# Side-chain swaps in a minibinder against a DUF3996 protein

The target was a DUF3996 domain-containing protein from an Ignavibacteriales bacterium.

Target sequence: MVLTITTYSQARKEWGFGISIGDPTGLTAKYNVNQINAWNFNLGSSYFGGLRIGADYLWHFNAFNSRYVAMHAGFGGVLGFGTGKSFFYKDRGDLFYIRDRGVGVAVRGIVGIDFYPGSSPFEIYFELGPLLGFIPKTGGALDLALGFRFYP

Starting binder sequence: DKYELYQQLKAEQDKVEAREEELSRQLADAIFSGASDEEIARLARELIQVIMENIKLNIEMVIVANQ

Computed backbone of the complex, before any changes:
């Protein structure tokens, strides 16, 4: 039992924590359910809310037949609060969905590529996220982010 | 005065967001140019601090705006 528990605990890298830059810019946490599926959570800022909270469910797959590179796809929900600011859409106020004291609700798709340098605990990723907003009004936009996670 | 407080928070946020954008560009440039691990780590630590400050400001502004 002790060897089994120790081996099982050491083999699992469940939580990764890090940052993203772009839309959204902020903090990220990723919980790996298994080798394929994960939950990603983000807390930050974007064009869809000065304060943005998101949760995504992801599927990973080995598109490059490599242990250093994977791709992921998924979908998620987004809550936004207050007037948005964008890393990429600077000076384009008419692109922001949420103004003033408003609250926004959206869903998004996610497609990304993941890099795992060596046997290190680090993950680097790029993500594209087509976003469909419903509140305060219907509209479409695109997330684009570069991120970094550490798996302690 | 809620209006004055909100405007003070917004002014502080403008400064923090300018620093956040600058550090984000520096970090991205460092990664794509193949900078040392030490330089990337330094930039990442500085950016994390600024991101946390901006999140704090956004939360405070949401609270003030909804009073």
């Amino acid at each position: 039992m002790v060897l089994t528990i120790t081996t099982y605990s050491q083999a699992r890298k469940e939580w990764g924590f890090g940052i993203s830059i772009g839309d959204p810019t902020g903090l990220t946490a990723k919980y790996n359910v298994n080798q394929i599926n994960a939950w990603n959570f983000n807390l930050g800022s974007s064009y869809f809310g000065g304060l943005r909270i998101g949760a995504d469910y992801l599927w990973h797959f080995n598109a490059f037949n490599s242990r250093y590179v994977a791709m992921h796809a998924g979908f998620g929900g987004v809550l936004g609060f207050g007037t948005g600011k964008s890393f990429f859409y600077k000076d384009r106020g008419d692109l922001f969905y949420i103004r003033d004291r408003g609250v926004g609700v959206a869903v998004r798709g996610i497609v990304g590529i993941d890099f795992y340098p060596g046997s290190s605990p680090f993950e680097i990723y790029f993500e594209l996220g087509p976003l469909l907003g419903f509140i305060p009004k219907t509209g479409g936009a695109l997330d684009l982010a570069l991120g970094f996670r550490f798996y302690p | 005065d809620k209006y004055e407080l909100y405007q003070q928070l917004k002014a502080e946020q403008d400064k923090v967001e300018a620093r956040e954008e600058e550090l984000s560009r520096q970090l991205a440039d460092a990664i794509f140019s193949g900078a040392s691990d030490e330089e990337i780590a330094r930039l990442a630590r500085e950016l994390i601090q600024v991101i946390m400050e901006n999140i704090k400001l956004n939360i405070e502004m949401v609270i003030v705006a909804n009073q």

All structures and changes in binding described here were predicted by computer, and none was measured in an experiment.

## Phe32→Tyr

The first swap, Phe32→Tyr in the binder's first helix, lowered predicted affinity. Phe32 had rested against the target's Leu146, and tyrosine's added hydroxyl may have suited that greasy neighbor poorly. The mutant could not be placed reliably on the target, so this remained a guess, and phenylalanine stayed.

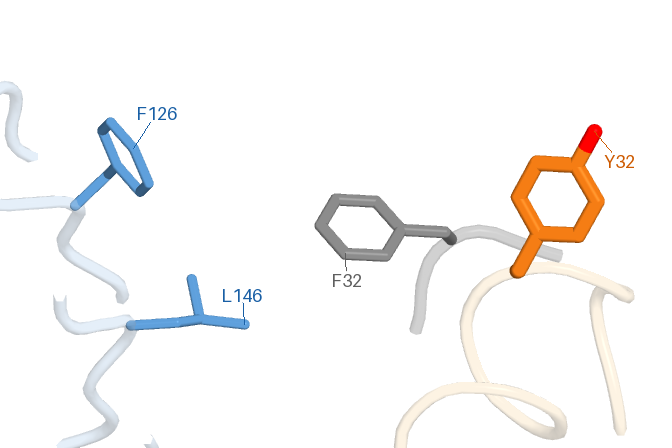
Phe32→Tyr, with the old side chain in gray, the new one in orange and the target's Phe126 and Leu146 in blue. Each close-up shows one of several predicted models, with close polar atoms joined by dashes; the description keeps to bonds found in a majority of the models.

## Ile55→Thr

In the binder's second helix, Ile55→Thr was predicted to be harmful. Ile55 had nestled against the target's Leu27 and Leu43. The mutant's position was uncertain, but a smaller, polar threonine would plausibly cover those leucines less well. The swap was dropped.

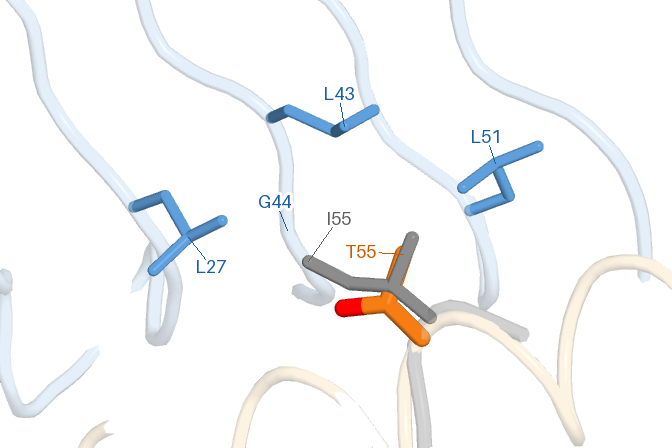
Ile55→Thr beside the target's Leu27, Leu43, Gly44 and Leu51.

## Lys10→Phe

Lys10→Phe, in the first helix, left predicted affinity about the same. The lysine had no consistent partner, whereas the new ring lay against the target's Lys85. That extra contact brought no evident benefit, and the parent sequence kept its lysine.

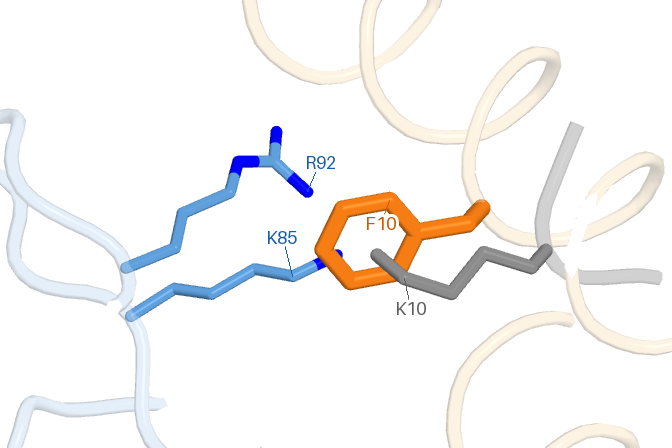
Lys10→Phe with the target's Lys85 and Arg92.

## Glu20→Tyr

Predicted affinity was much lower with Glu20→Tyr. This first-helix glutamate had touched the target's Thr25, and the swap replaced its negative charge with a bulky ring. With no dependable structure for the mutant, the effects of charge and size could not be separated. Glu20 was retained.

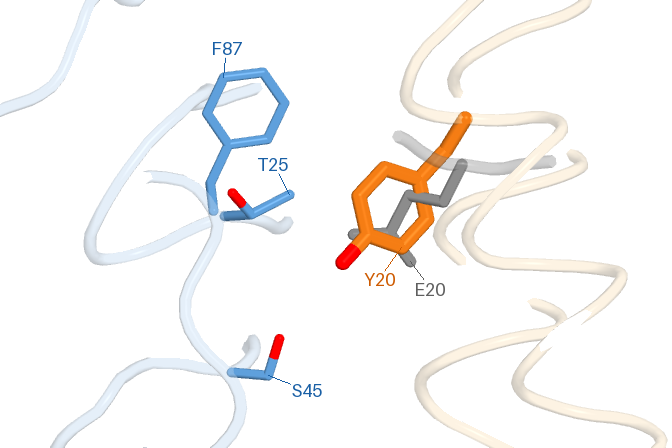
Glu20→Tyr near the target's Thr25, Ser45 and Phe87.

## Glu20→Gln

At the same position, Glu20→Gln was predicted to be harmful and was discarded. Glutamine is close to glutamate in size but neutral, and again the binder's placement was unclear. Both replacements removed the charge, suggesting that it mattered, although the contact with the target's Thr25 did not explain why.

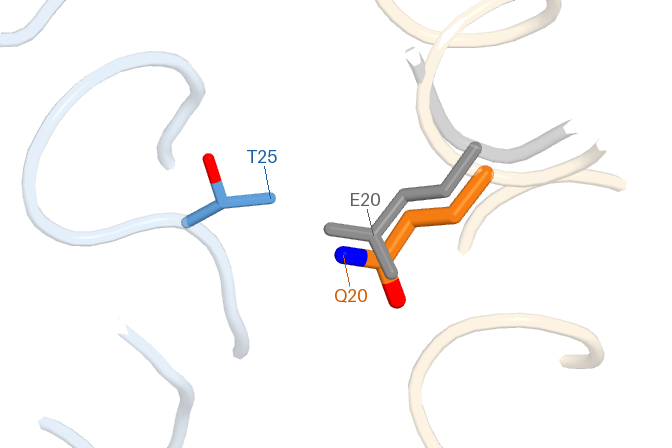
Glu20→Gln next to the target's Thr25.

## Ala41→Met

The Ala41→Met mutant had higher predicted affinity. Alanine, in the second helix, had made no lasting contact, while methionine reached the target's Phe122 and Phe148. Its long, flexible, nonpolar side chain probably helped by fitting against those rings. Elsewhere, the binder's Gln13 gained a hydrogen bond to the target's Lys85. This mutant became the parent sequence.

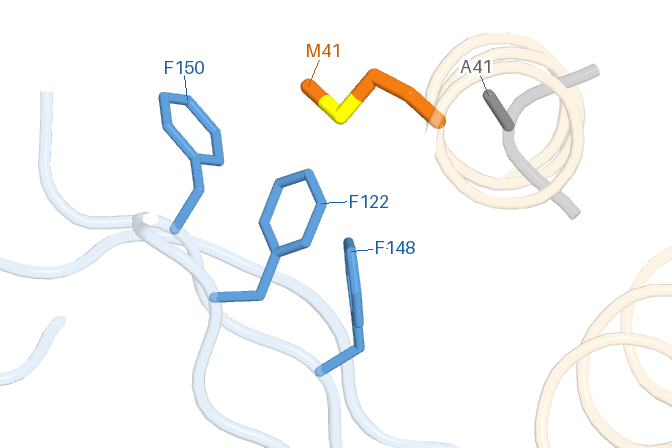
Ala41→Met with the target's Phe122, Phe148 and Phe150.

## Val62→Ile

Val62→Ile, late in the second helix, was predicted to be harmless but offered no gain. Isoleucine kept valine's contact with the target's Leu51 and also reached its Phe81. However, the binder's Ile59 lost touch with Leu51, and the Gln13 hydrogen bond disappeared. These changes may have canceled out, and valine stayed.

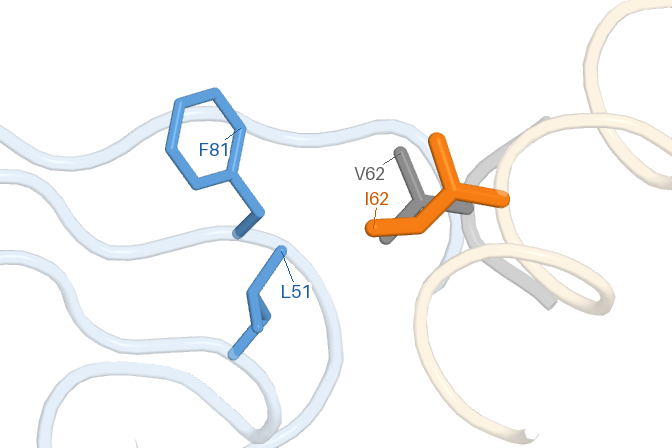
Val62→Ile beside the target's Leu51 and Phe81.

## Asn58→Ala

Asn58→Ala lowered predicted affinity sharply. From the second helix, asparagine had lain against the target's Gly50 and Leu51 and hydrogen-bonded to the Gly50 backbone. Alanine's methyl group cannot form that bond, and only the Leu51 contact survived, a likely reason for the drop. The binder's Gln13 also lost its hydrogen bond, while its Ala65 met the target's Arg101. The swap was rejected.

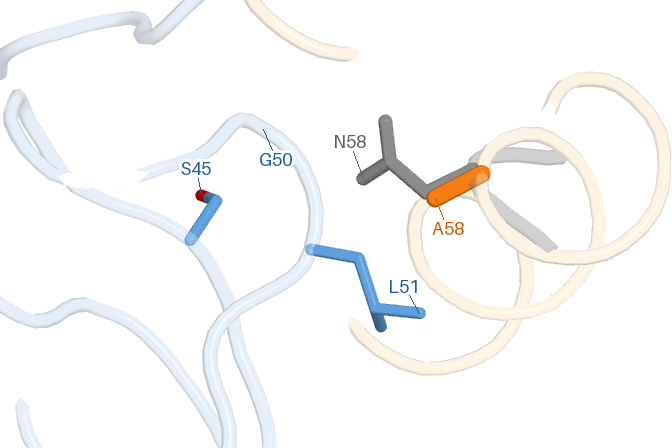
Asn58→Ala with the target's Ser45, Gly50 and Leu51.

## Ser24→Asn

In the first helix, Ser24→Asn was predicted to be very harmful. The small serine had sat against the target's Ile21 and Phe87, where a larger polar amide may have been hard to accommodate. No trustworthy arrangement of the mutant complex emerged to check this, and serine was kept.

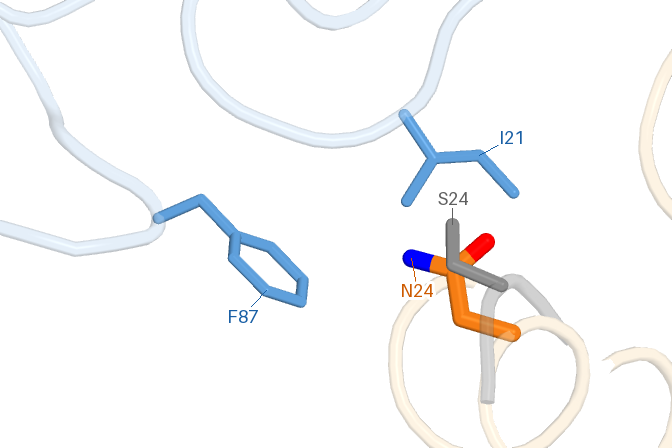
Ser24→Asn near the target's Ile21 and Phe87.

## Glu17→Phe

Glu17→Phe, also in the first helix, was predicted to be helpful. Glutamate had formed a salt bridge with the target's Lys85, whereas phenylalanine lay along Lys85, Ser86 and Phe87 of that loop. Covering the loop with a broad ring may have been worth more than the charge pair.

Elsewhere, the binder's Asn54 gained a hydrogen bond to the target's Ser45, and its Ile55 reached the target's Gly44, although its Leu47 parted from the target's Ile21. Phe17 joined Met41 in the parent sequence.

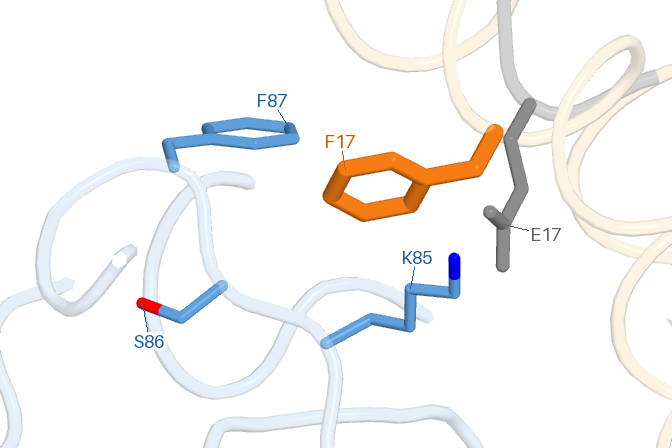
Glu17→Phe alongside the target's Lys85, Ser86 and Phe87.

## Ile40→Leu

Predicted affinity rose with Ile40→Leu in the second helix. Isoleucine had lacked a regular partner, but leucine touched the target's Phe148. The two are the same size, so branching farther from the backbone probably gave the better fit. The binder's Leu27 also gained contact with the target's Ile19, as did its Ile31 with the target's Ile124 and Leu146. Leu40 was carried forward.

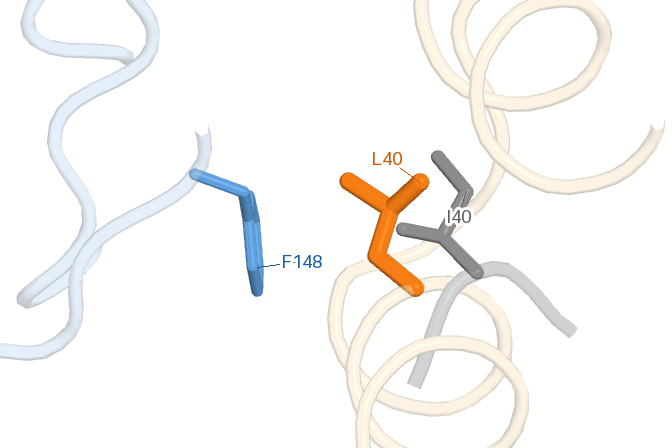
Ile40→Leu next to the target's Phe148.

## Leu47→Phe

The Leu47→Phe mutant had far lower predicted affinity and was set aside. Leucine, in the second helix, had touched the target's Ile19, and the ring reached both Ile19 and Ile21. Yet the binder's Ile31 separated from the target's Ile124 and Leu146, and its Asp37 lost a hydrogen bond to the target's Ser120. The bulkier side chain may have pushed that end of the binder out of position.

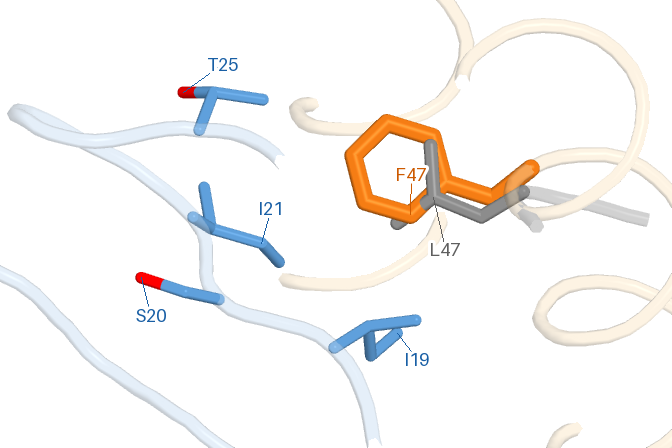
Leu47→Phe with the target's Ile19, Ser20, Ile21 and Thr25.

## Ile59→Val

Ile59→Val was predicted to be harmless, with essentially no change either way. Both side chains reached from the second helix to the target's Leu51, so isoleucine's extra carbon seemed dispensable. The parent sequence was left as it was.

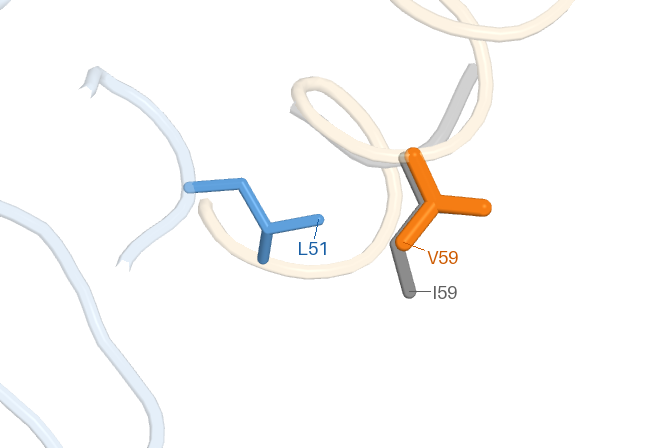
Ile59→Val beside the target's Leu51.

## Asn66→Tyr

Near the binder's C-terminus, Asn66→Tyr gave lower predicted affinity. Asparagine had only grazed the target's Arg101, while tyrosine hydrogen-bonded to that residue's backbone. The binder's Lys10 also gained a salt bridge with the target's Asp100. These added contacts did not account for the decline, and the swap was not kept.

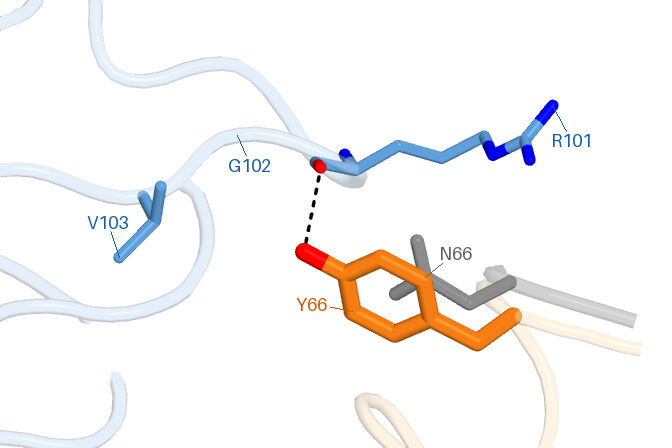
Asn66→Tyr near the target's Arg101, Gly102 and Val103.

## Ser24→Leu

Ser24→Leu was predicted to be harmful. Leucine touched the same target residues as serine, Ile21 and Phe87, and the binder's Lys10 paired with the target's Asp100. But the binder's Glu20, Leu27 and Ile31 lost contact with the target's Thr25, Ile19 and Ile124, respectively. Since polar asparagine and nonpolar leucine both fared poorly here, size was the likely shared problem. Serine remained.

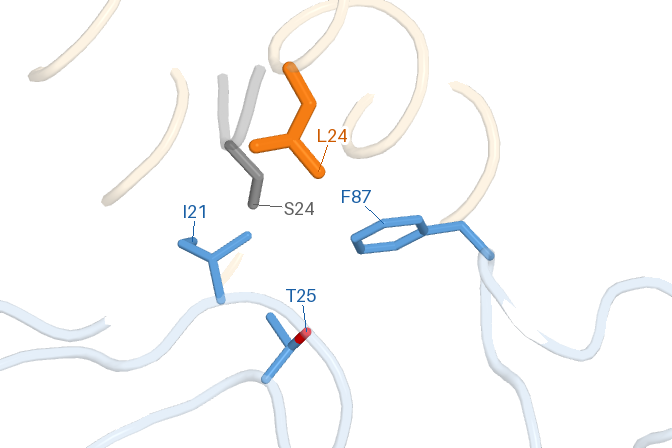
Ser24→Leu with the target's Ile21, Thr25 and Phe87.

## Asn58→Ala alongside Phe17 and Leu40

Repeated in a parent sequence that now carried Phe17 and Leu40, Asn58→Ala lowered predicted affinity, though less steeply than before. Alanine again kept the target's Leu51 as a neighbor but lost Gly50 and its backbone hydrogen bond, supporting the idea that this interaction mattered. The binder's Ile31 also left the target's Ile124, and its Asp37 left the target's Ser120 and Phe122. A salt bridge from the binder's Lys10 to the target's Asp100 did not compensate, and asparagine stayed.

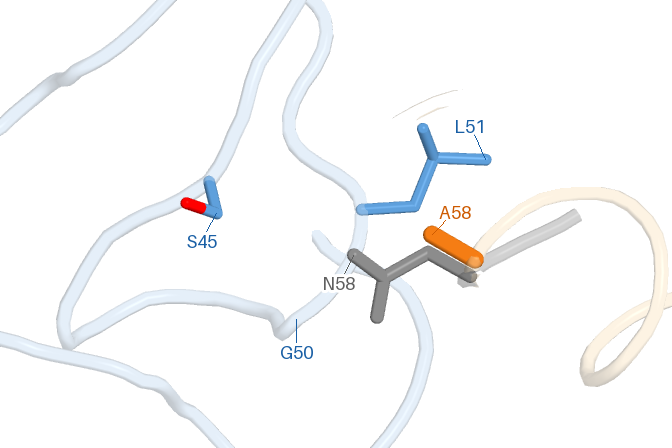
Asn58→Ala beside the target's Ser45, Gly50 and Leu51.

## The resulting binder

The best design combined Glu17→Phe, Ile40→Leu and Ala41→Met. Its predicted affinity was much higher than the starting binder's, and its interface was modeled with confidence.

Final binder sequence: DKYELYQQLKAEQDKVFAREEELSRQLADAIFSGASDEELMRLARELIQVIMENIKLNIEMVIVANQ

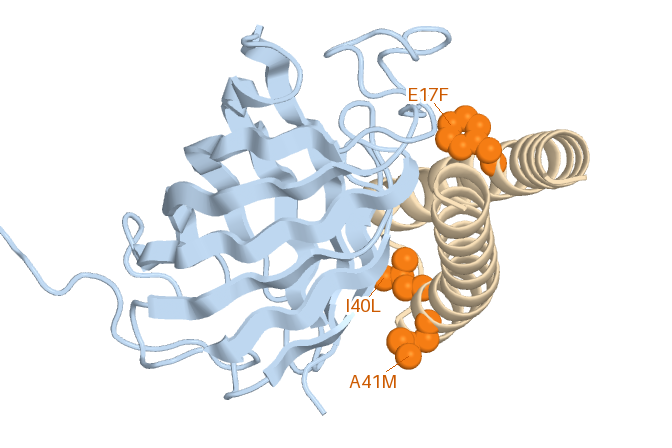
The whole final complex, with the target in pale blue, the binder in pale orange and the swapped side chains Phe17, Leu40 and Met41 as orange spheres.

## What this target wants from a binder

The predictions favored well-fitted nonpolar side chains over the target's hydrophobic strands. Leucine at binder position 40 reached the target's Phe148, and methionine at 41 reached both Phe122 and Phe148. Aliphatic residues at 27, 31, 47, 48, 51 and 55 covered more of the strands, while 59 and 62 accepted either valine or isoleucine. Against the target's Lys85–Phe87 loop, phenylalanine at 17 was preferred to a salt-bridging glutamate.

They also favored a few particular polar residues on the binder: glutamate at 20, a small serine at 24, and asparagine at 58 to hydrogen-bond with the target's Gly50 backbone.

The swaps to avoid, by these predictions, were those adding bulk at 24 or 47, adding a hydroxyl at 32 or 55, removing the charge at 20 or the amide at 58, or placing tyrosine at 66. An extra contact alone did not ensure higher predicted affinity, especially when others were lost across the interface.